Tuning a nanobody against ApaG

The target was the Co2+/Mg2+ efflux protein ApaG from a Gammaproteobacteria bacterium: MEASEFIKIDVTTSYIREQSDPVCGRYVFSYSIKIRNDGDERVRLLRRYWHIRDEIGKIQEVNGDGVVGQKPVILPKQTFEYTSAAIISTETGTMRGNYEMEYLSGEKFIAPVDPFLLAIPHVTH

The starting binder was a 112-residue nanobody: EVQLVESGGGLVQAGGSLRLSCVASGIDVAIAVLAWYRQPPGNERDWVATIVLSTRTYADSVKGRFTVSRDNAKNTLYLQMNSLEPEDTATYYCWDDPNEIWGQGTLVTVSS

A model of the two together, with the target as the first chain:
Amino acid sequence: MEASEFIKIDVTTSYIREQSDPVCGRYVFSYSIKIRNDGDERVRLLRRYWHIRDEIGKIQEVNGDGVVGQKPVILPKQTFEYTSAAIISTETGTMRGNYEMEYLSGEKFIAPVDPFLLAIPHVTH
Amino acid sequence: EVQLVESGGGLVQAGGSLRLSCVASGIDVAIAVLAWYRQPPGNERDWVATIVLSTRTYADSVKGRFTVSRDNAKNTLYLQMNSLEPEDTATYYCWDDPNEIWGQGTLVTVSS
């Protein structure tokens, strides 16, 4: 069984209007991620990778240590949750990426994050 | 270029308070992912607190005693440290994710 099949990732996004400036092409989003370890061994999140594409095709890539300043250990059946921010130049865009994880043994694996949408909300009557 | 400059460290008695400052340039503090770390003498750097947008998170050892905040007009990050203990003695650094940029640090010494 692939190790990544035991890492369950849920993402929720929000548009942050008070920090955005559409006139200047600045659209700020928060994303909240829940990482659940459904496996039998502890894992540590070591690095992250993000691929962010706006609607005009501009790409941002992020490679970094940990998340929000932490390299969390996620015990079996535990969920780690964090919130971070992304800035794009258009009203919509997509993010995808992965986390590099490590078992106690030092063996590493990649847990992919399926593409998710960044979009401003519609205004309805 | 991104630069981070810490200040406000010093000698304080146990039970006292200090406020650290981190003046940033080259980034917008309002939307950046910013953290405080500390390195006790002879030890590794430890994560202390992170602020991103309206979310603030803290290491268990400082919860209830330390508060991270920012002043967007001054492009400055703060760490308010209350009820200081000798084990809080360390050089404190601010840090910008994902640029992996560290400041020079500011030394806090808590005497018993």

All structures and binding effects here were predicted from computer models, not measured. Residues are numbered sequentially along each chain, not by an antibody scheme.

The site lay mostly on the target's strands and loops. The binder's CDR1 met target Q19, R26, V28 and I87, while CDR2 covered target I16, S30, V68, S84 and A85. The framework rested on target G69 and Q70, and CDR3 reached target R48 and D65. The starting binder served as the first lead.

The first variant combined A to G at position 30 with I to T at position 31, producing a predicted loss in binding. Binder G30 only grazed target Q19, as the alanine had. T31 kept the isoleucine's packing on target Q19, V28 and I87, but hydrogen-bonded to R26 instead of packing against it. Glycine may have loosened the loop, though the two effects were not separated.

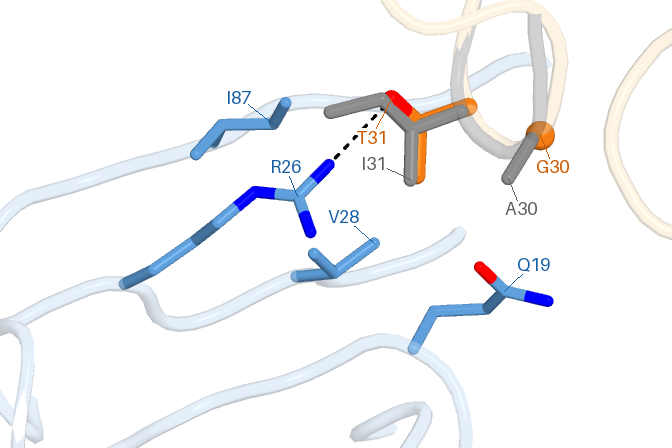
I to T at position 31 and A to G at position 30, with old side chains gray, new ones orange, and target Q19, R26, V28 and I87 blue. These views use one predicted model apiece and draw its polar contacts as dashes; only those that persist from model to model count as bonds in the text.

The predicted effect of I to T at position 31, T to Y at position 57 and E to Q at position 100 was favorable. In CDR2, T57 had only brushed target Q70, whereas Y57 packed against target V68 and hydrogen-bonded to the backbone of T83. Binder Q100 gave up a hydrogen bond to the backbone of target D65, but also removed a negative charge from beside that aspartate. Either change could have outweighed the packing lost by binder V33 and Y37. This variant became the current lead.

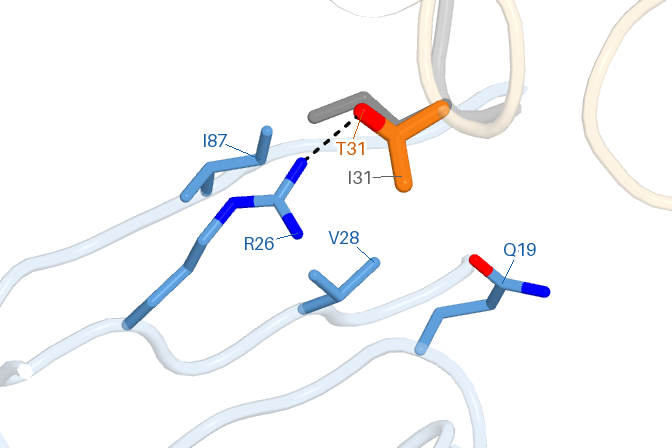
I to T at position 31, beside target Q19, R26, V28 and I87.

Following D to I at position 28 and N to R at position 99, the complex showed improved predicted binding. Binder D28 had formed a salt bridge with target R26, and I28 packed against that arginine instead. Exposed salt bridges often contribute little, so covering the arginine's hydrocarbon stem may have been a good trade. Position 99 made no steady contact before or after, although an effect of its added charge could not be excluded. Both mutations were kept.

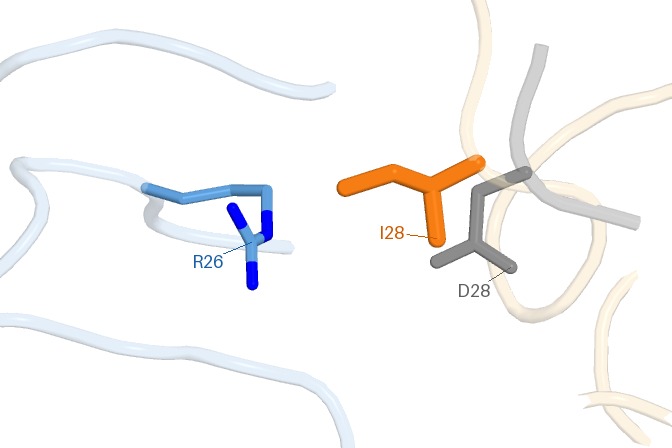
D to I at position 28, beside target R26.

Next to the current lead, the variant with T to Y at position 50 and P to Y at position 98 was predicted to bind far worse. Binder Y50 packed against target V68 and G69 but lost the threonine's hydrogen bond to the V68 backbone. Where the proline had made only glancing contact, Y98 reached target I52, V62 and A85 and bonded to the A85 backbone. Binder V52, meanwhile, lost its packing on A85. Two large rings may have crowded the interface despite their new contacts.

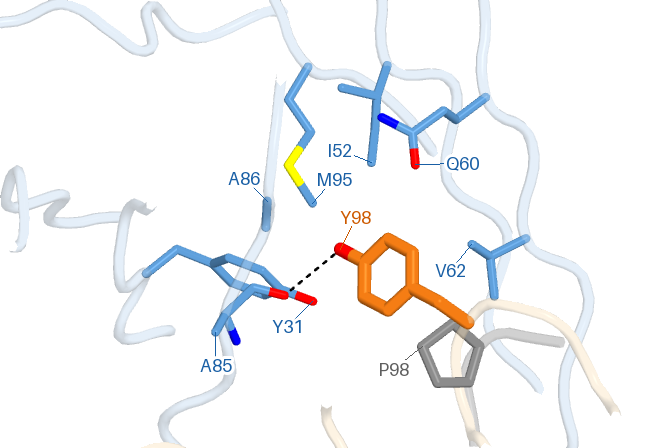
P to Y at position 98, among target residues including I52, Q60, V62 and A85.

When T to V at position 55 and P to I at position 98 were made, predicted recognition of the target improved. Binder V55 lightly touched target T83, where the threonine had no steady contact, and I98 grazed target V62 and A85 instead of R48 and V62. Next door, binder D97 gained a backbone hydrogen bond to target R48, perhaps because replacing the rigid proline let CDR3 adjust. Both mutations joined the current lead.

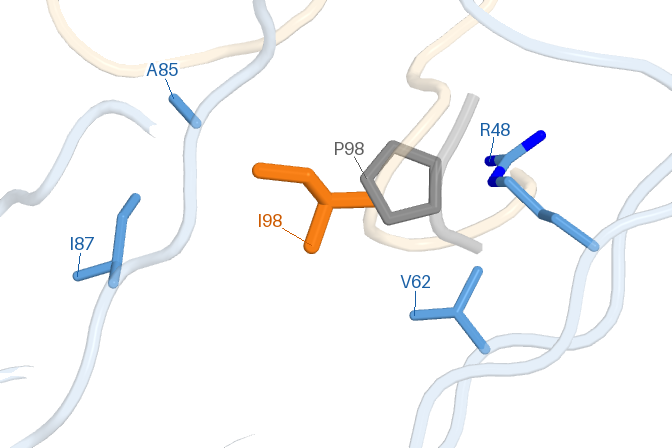
P to I at position 98, with target R48, V62, A85 and I87.

Together, T to F at position 50, V to L at position 52 and Q to W at position 100 made the nanobody a far poorer predicted binder than the current lead. F50 lost both the packing and the hydrogen bond at target V68, L52 moved from target S84 and A85 to T83 and S84, and W100 lost the glutamine's light contacts. The whole binder shifted, giving up packing on target R26, V28 and Q70 while gaining contacts with Q19 and Y82. A ring at position 50 was again a suspect.

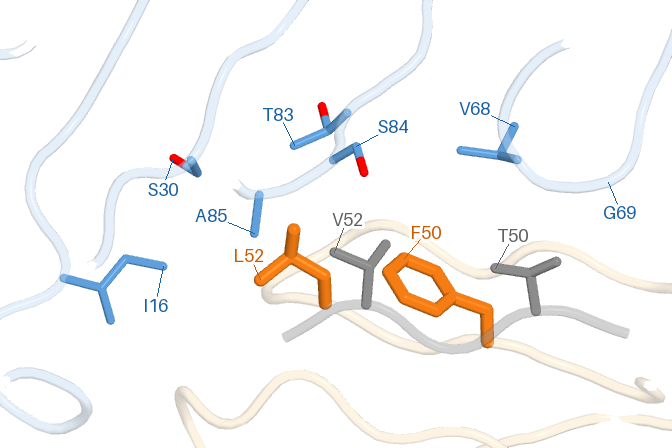
V to L at position 52 and T to F at position 50, near target V68, G69, T83, S84 and A85.

Introduced into the current lead, T to I at position 31, V to L at position 55 and D to W at position 97 produced a large predicted loss in binding. Binder I31 added packing on target R26, and L55 settled against target T83. W97 lay against target R48 but lost the aspartate's salt bridge and backbone hydrogen bond. The extra hydrophobic contact apparently could not replace that polar pairing.

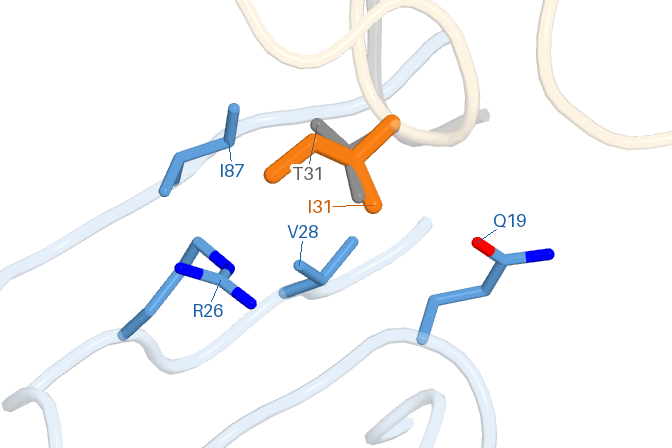
T to I at position 31, with target Q19, R26, V28 and I87.

The computed effect of I to L at position 28 and Y to L at position 57 was strongly detrimental. Binder L28 still packed against target R26, and L57 against target V68, but the hydrogen bond to the target's T83 backbone was gone. This suggested that the tyrosine offered more than a greasy surface, since leucine has neither its reach nor its hydroxyl.

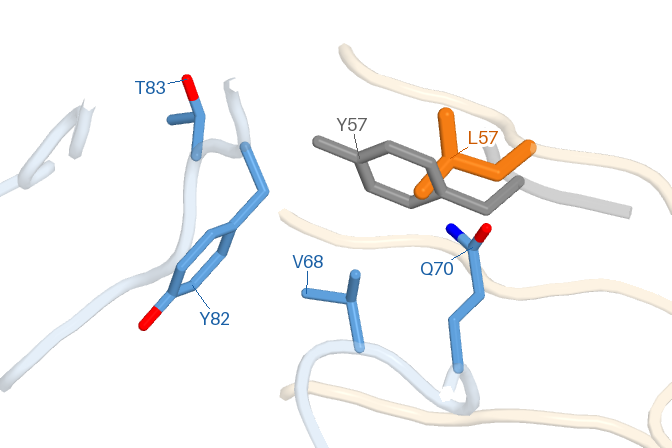
Y to L at position 57, with target V68, Q70, Y82 and T83.

After A to T at position 30 and Q to K at position 100, the modelled complex showed severely impaired binding. Binder T30 gained a hydrogen bond to target Q19, while K100, like the glutamine, only skimmed the surface. Elsewhere, binder I28 lost its packing on target R26, and D97 its backbone bond to target R48. Placing a positive charge near R48 may also have hurt.

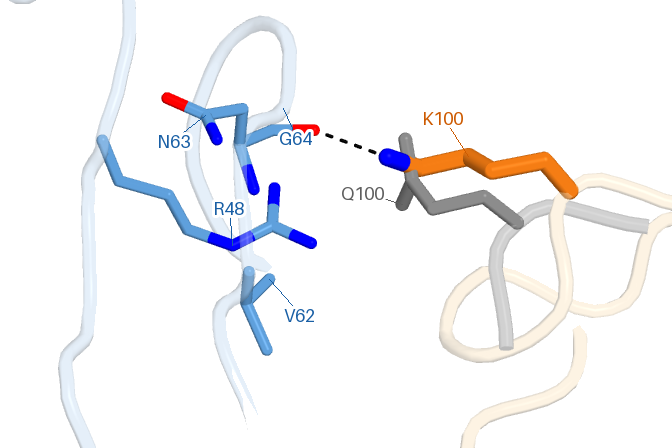
Q to K at position 100, with target R48, V62, N63 and G64.

Compared with the current lead, the variant carrying D to W at position 97 and I to V at position 98 was expected to bind far worse. It could not be placed reliably on the target, so its contacts were unknown. Removing the aspartate that paired with target R48 was a plausible cause.

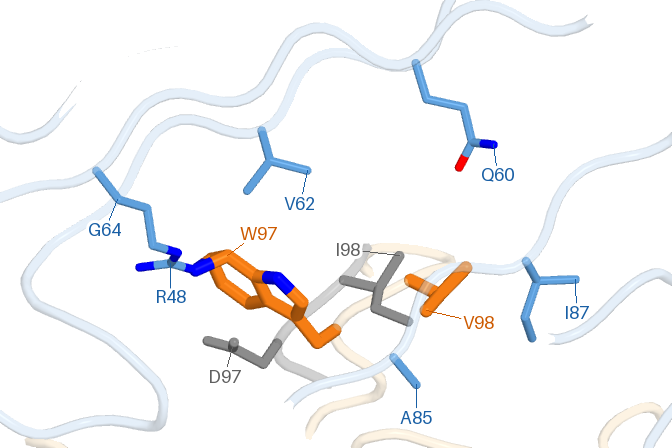
D to W at position 97 and I to V at position 98, with target residues including R48, V62 and A85.

With Y to T at position 57 and I to G at position 98, predicted recognition deteriorated sharply. Binder T57 merely brushed target Q70, losing the tyrosine's hold on V68 and T83. G98 made only slight contact, as the isoleucine had, and may have made CDR3 floppier. Binder T31, V33 and Y37 gained contacts, but I28 and V52 lost packing.

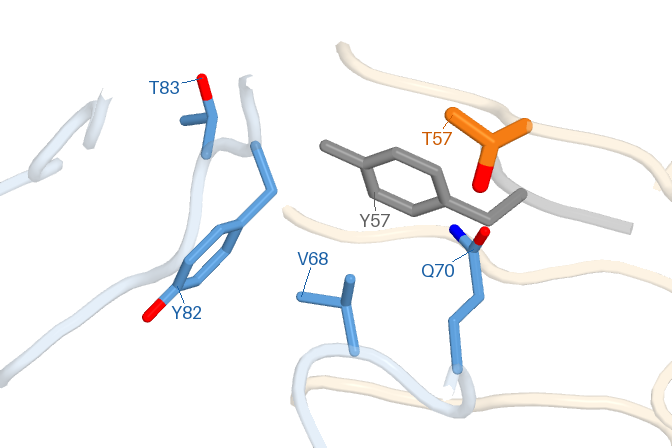
Y to T at position 57, with target V68, Q70, Y82 and T83.

Relative to the current lead, A to Y at position 30 and T to S at position 50 made a much poorer predicted binder. Y30 turned a light touch on target Q19 into packing. S50 kept the hydrogen bond to the target's V68 backbone but no longer packed on that residue, suggesting that threonine's methyl group mattered alongside its hydroxyl. Binder V52 also lost its packing on target A85, and D97 its backbone bond to target R48.

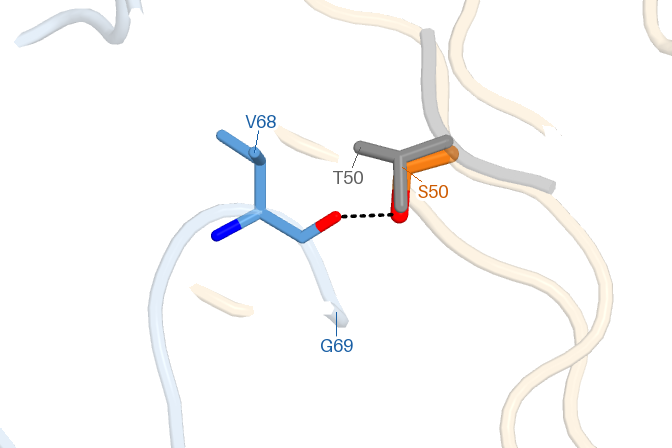
T to S at position 50, beside target V68 and G69.

Placed in the current lead, V to I at position 52 and V to T at position 55 produced a large loss in computed binding. The binder's I52 packed on target V68 and S84 rather than S84 and A85, and T55 lost a faint contact with target T83. These modest changes did not readily explain so large a drop.

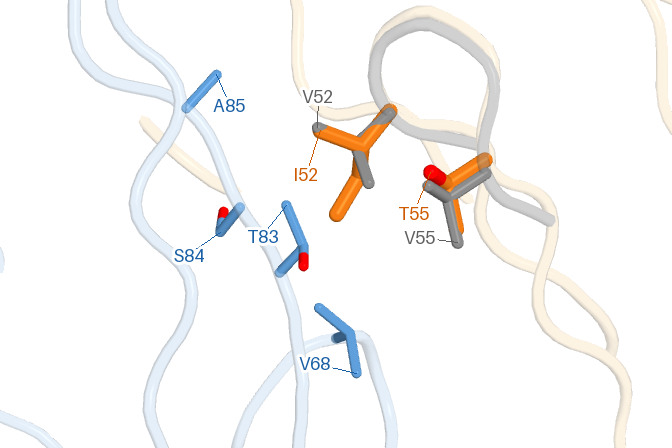
V to I at position 52 and V to T at position 55, with target V68, T83, S84 and A85.

The effect of T to N at position 31 and Y to V at position 57 on predicted binding was very unfavorable. Binder N31 stayed against target V28 and I87 but lost Q19. V57 only grazed target Q70, presumably being too short to reach V68 and T83 as the tyrosine had.

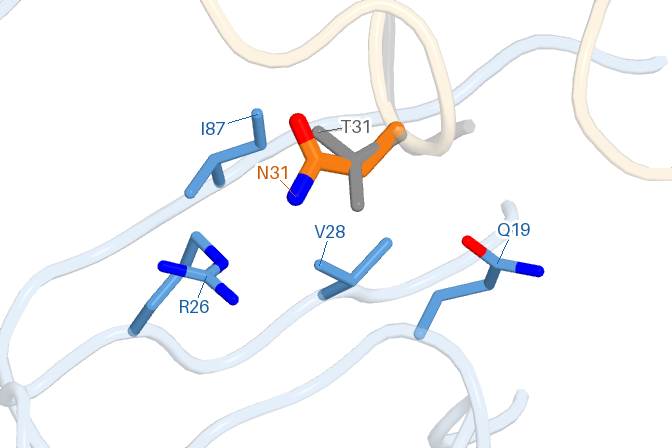
T to N at position 31, with target Q19, R26, V28 and I87.

Following Y to N at position 57 and I to Y at position 98, the complex showed greatly impaired binding in the model. Binder Y98 engaged the target more than the isoleucine had, hydrogen-bonding to Q60 and packing on V62. N57, however, lost target V68 and T83, and binder V52 lost target A85. New contacts elsewhere again seemed unable to make up for the missing Y57.

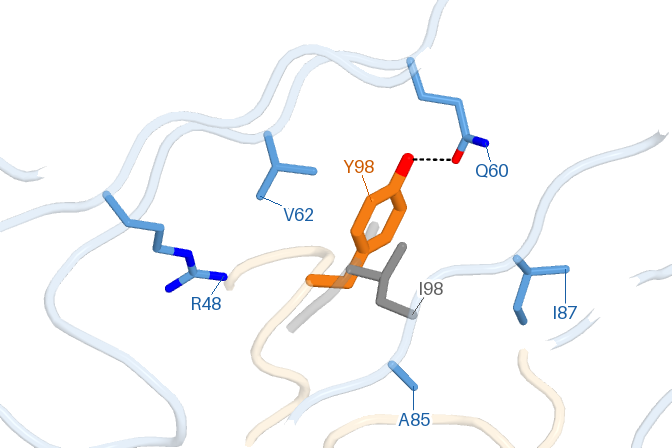
I to Y at position 98, with target R48, Q60, V62, A85 and I87.

Next to the current lead, the variant with A to F at position 30 and D to I at position 97 was predicted to bind far worse. Binder F30 gained packing on target Q19. I97 packed on target V68, abandoning the salt bridge and backbone bond to R48. As with tryptophan, a hydrophobic side chain appeared a poor substitute for the aspartate.

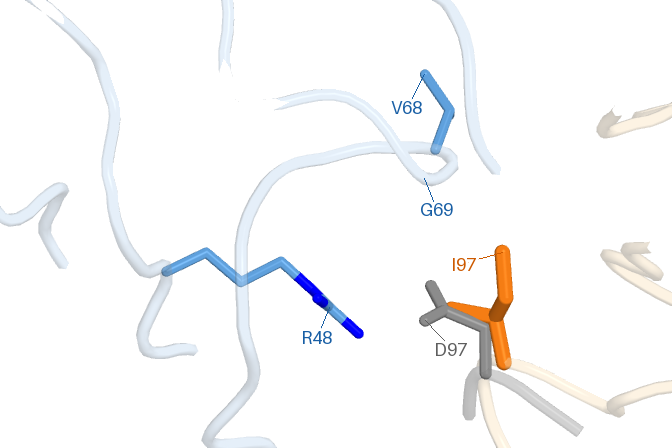
D to I at position 97, with target R48, V68 and G69.

Once I to A at position 28, L to A at position 53 and Y to K at position 57 were made, predicted recognition fell steeply. No dependable model of the complex emerged. The replaced side chains had packed on target R26, I16, S30, A85 and V68, so the variant probably removed too much support at once.

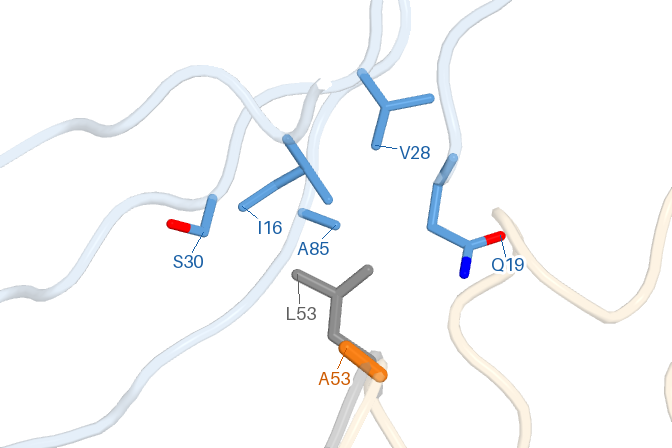
L to A at position 53, overlaid on the current lead's pose, with target I16, Q19, V28, S30 and A85.

The best design overall was the fifth variant: EVQLVESGGGLVQAGGSLRLSCVASGIIVATAVLAWYRQPPGNERDWVATIVLSVRYYADSVKGRFTVSRDNAKNTLYLQMNSLEPEDTATYYCWDDIRQIWGQGTLVTVSS

It carried I28, T31, V55, Y57, I98, R99 and Q100 as its changes. Its interface was modelled with confidence, and it was predicted to bind far better than the starting nanobody.

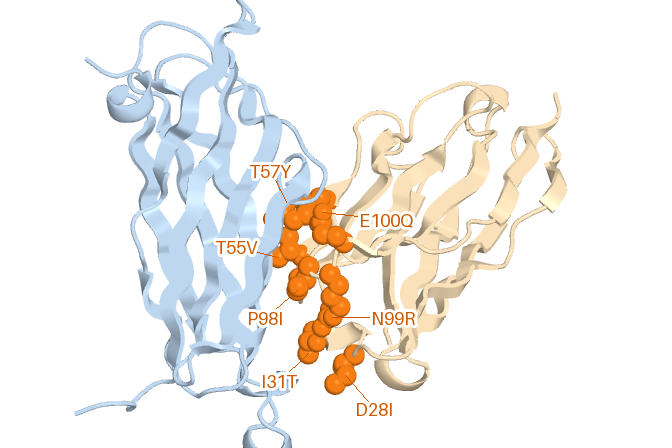
The final complex, with the target pale blue, the binder pale orange, and side chains that differ from the start as orange spheres.

Since mutations always came in groups, the preferences at single positions remain inferences. The predictions most consistently favored three binder residues: a tyrosine at 57 to span target V68 and the T83 backbone, an aspartate at 97 to pair with target R48, and a threonine at 50 to both pack and hydrogen-bond at target V68. Every variant that gave up one of these fared far worse.

Around them, the favored design placed aliphatic side chains at 28, against target R26, and at 52 and 53, over the patch around target A85. Binder T31 sat on target Q19, V28 and I87, and framework W47 on target G69 and Q70. Valine at 55, isoleucine at 98 and neutral glutamine at 100 accompanied gains despite little direct contact. The predictions argued against aromatic rings at 50 or 98, lysine at 100, replacing binder A30, and trading the polar interactions at 50, 57 or 97 for hydrophobic contact alone.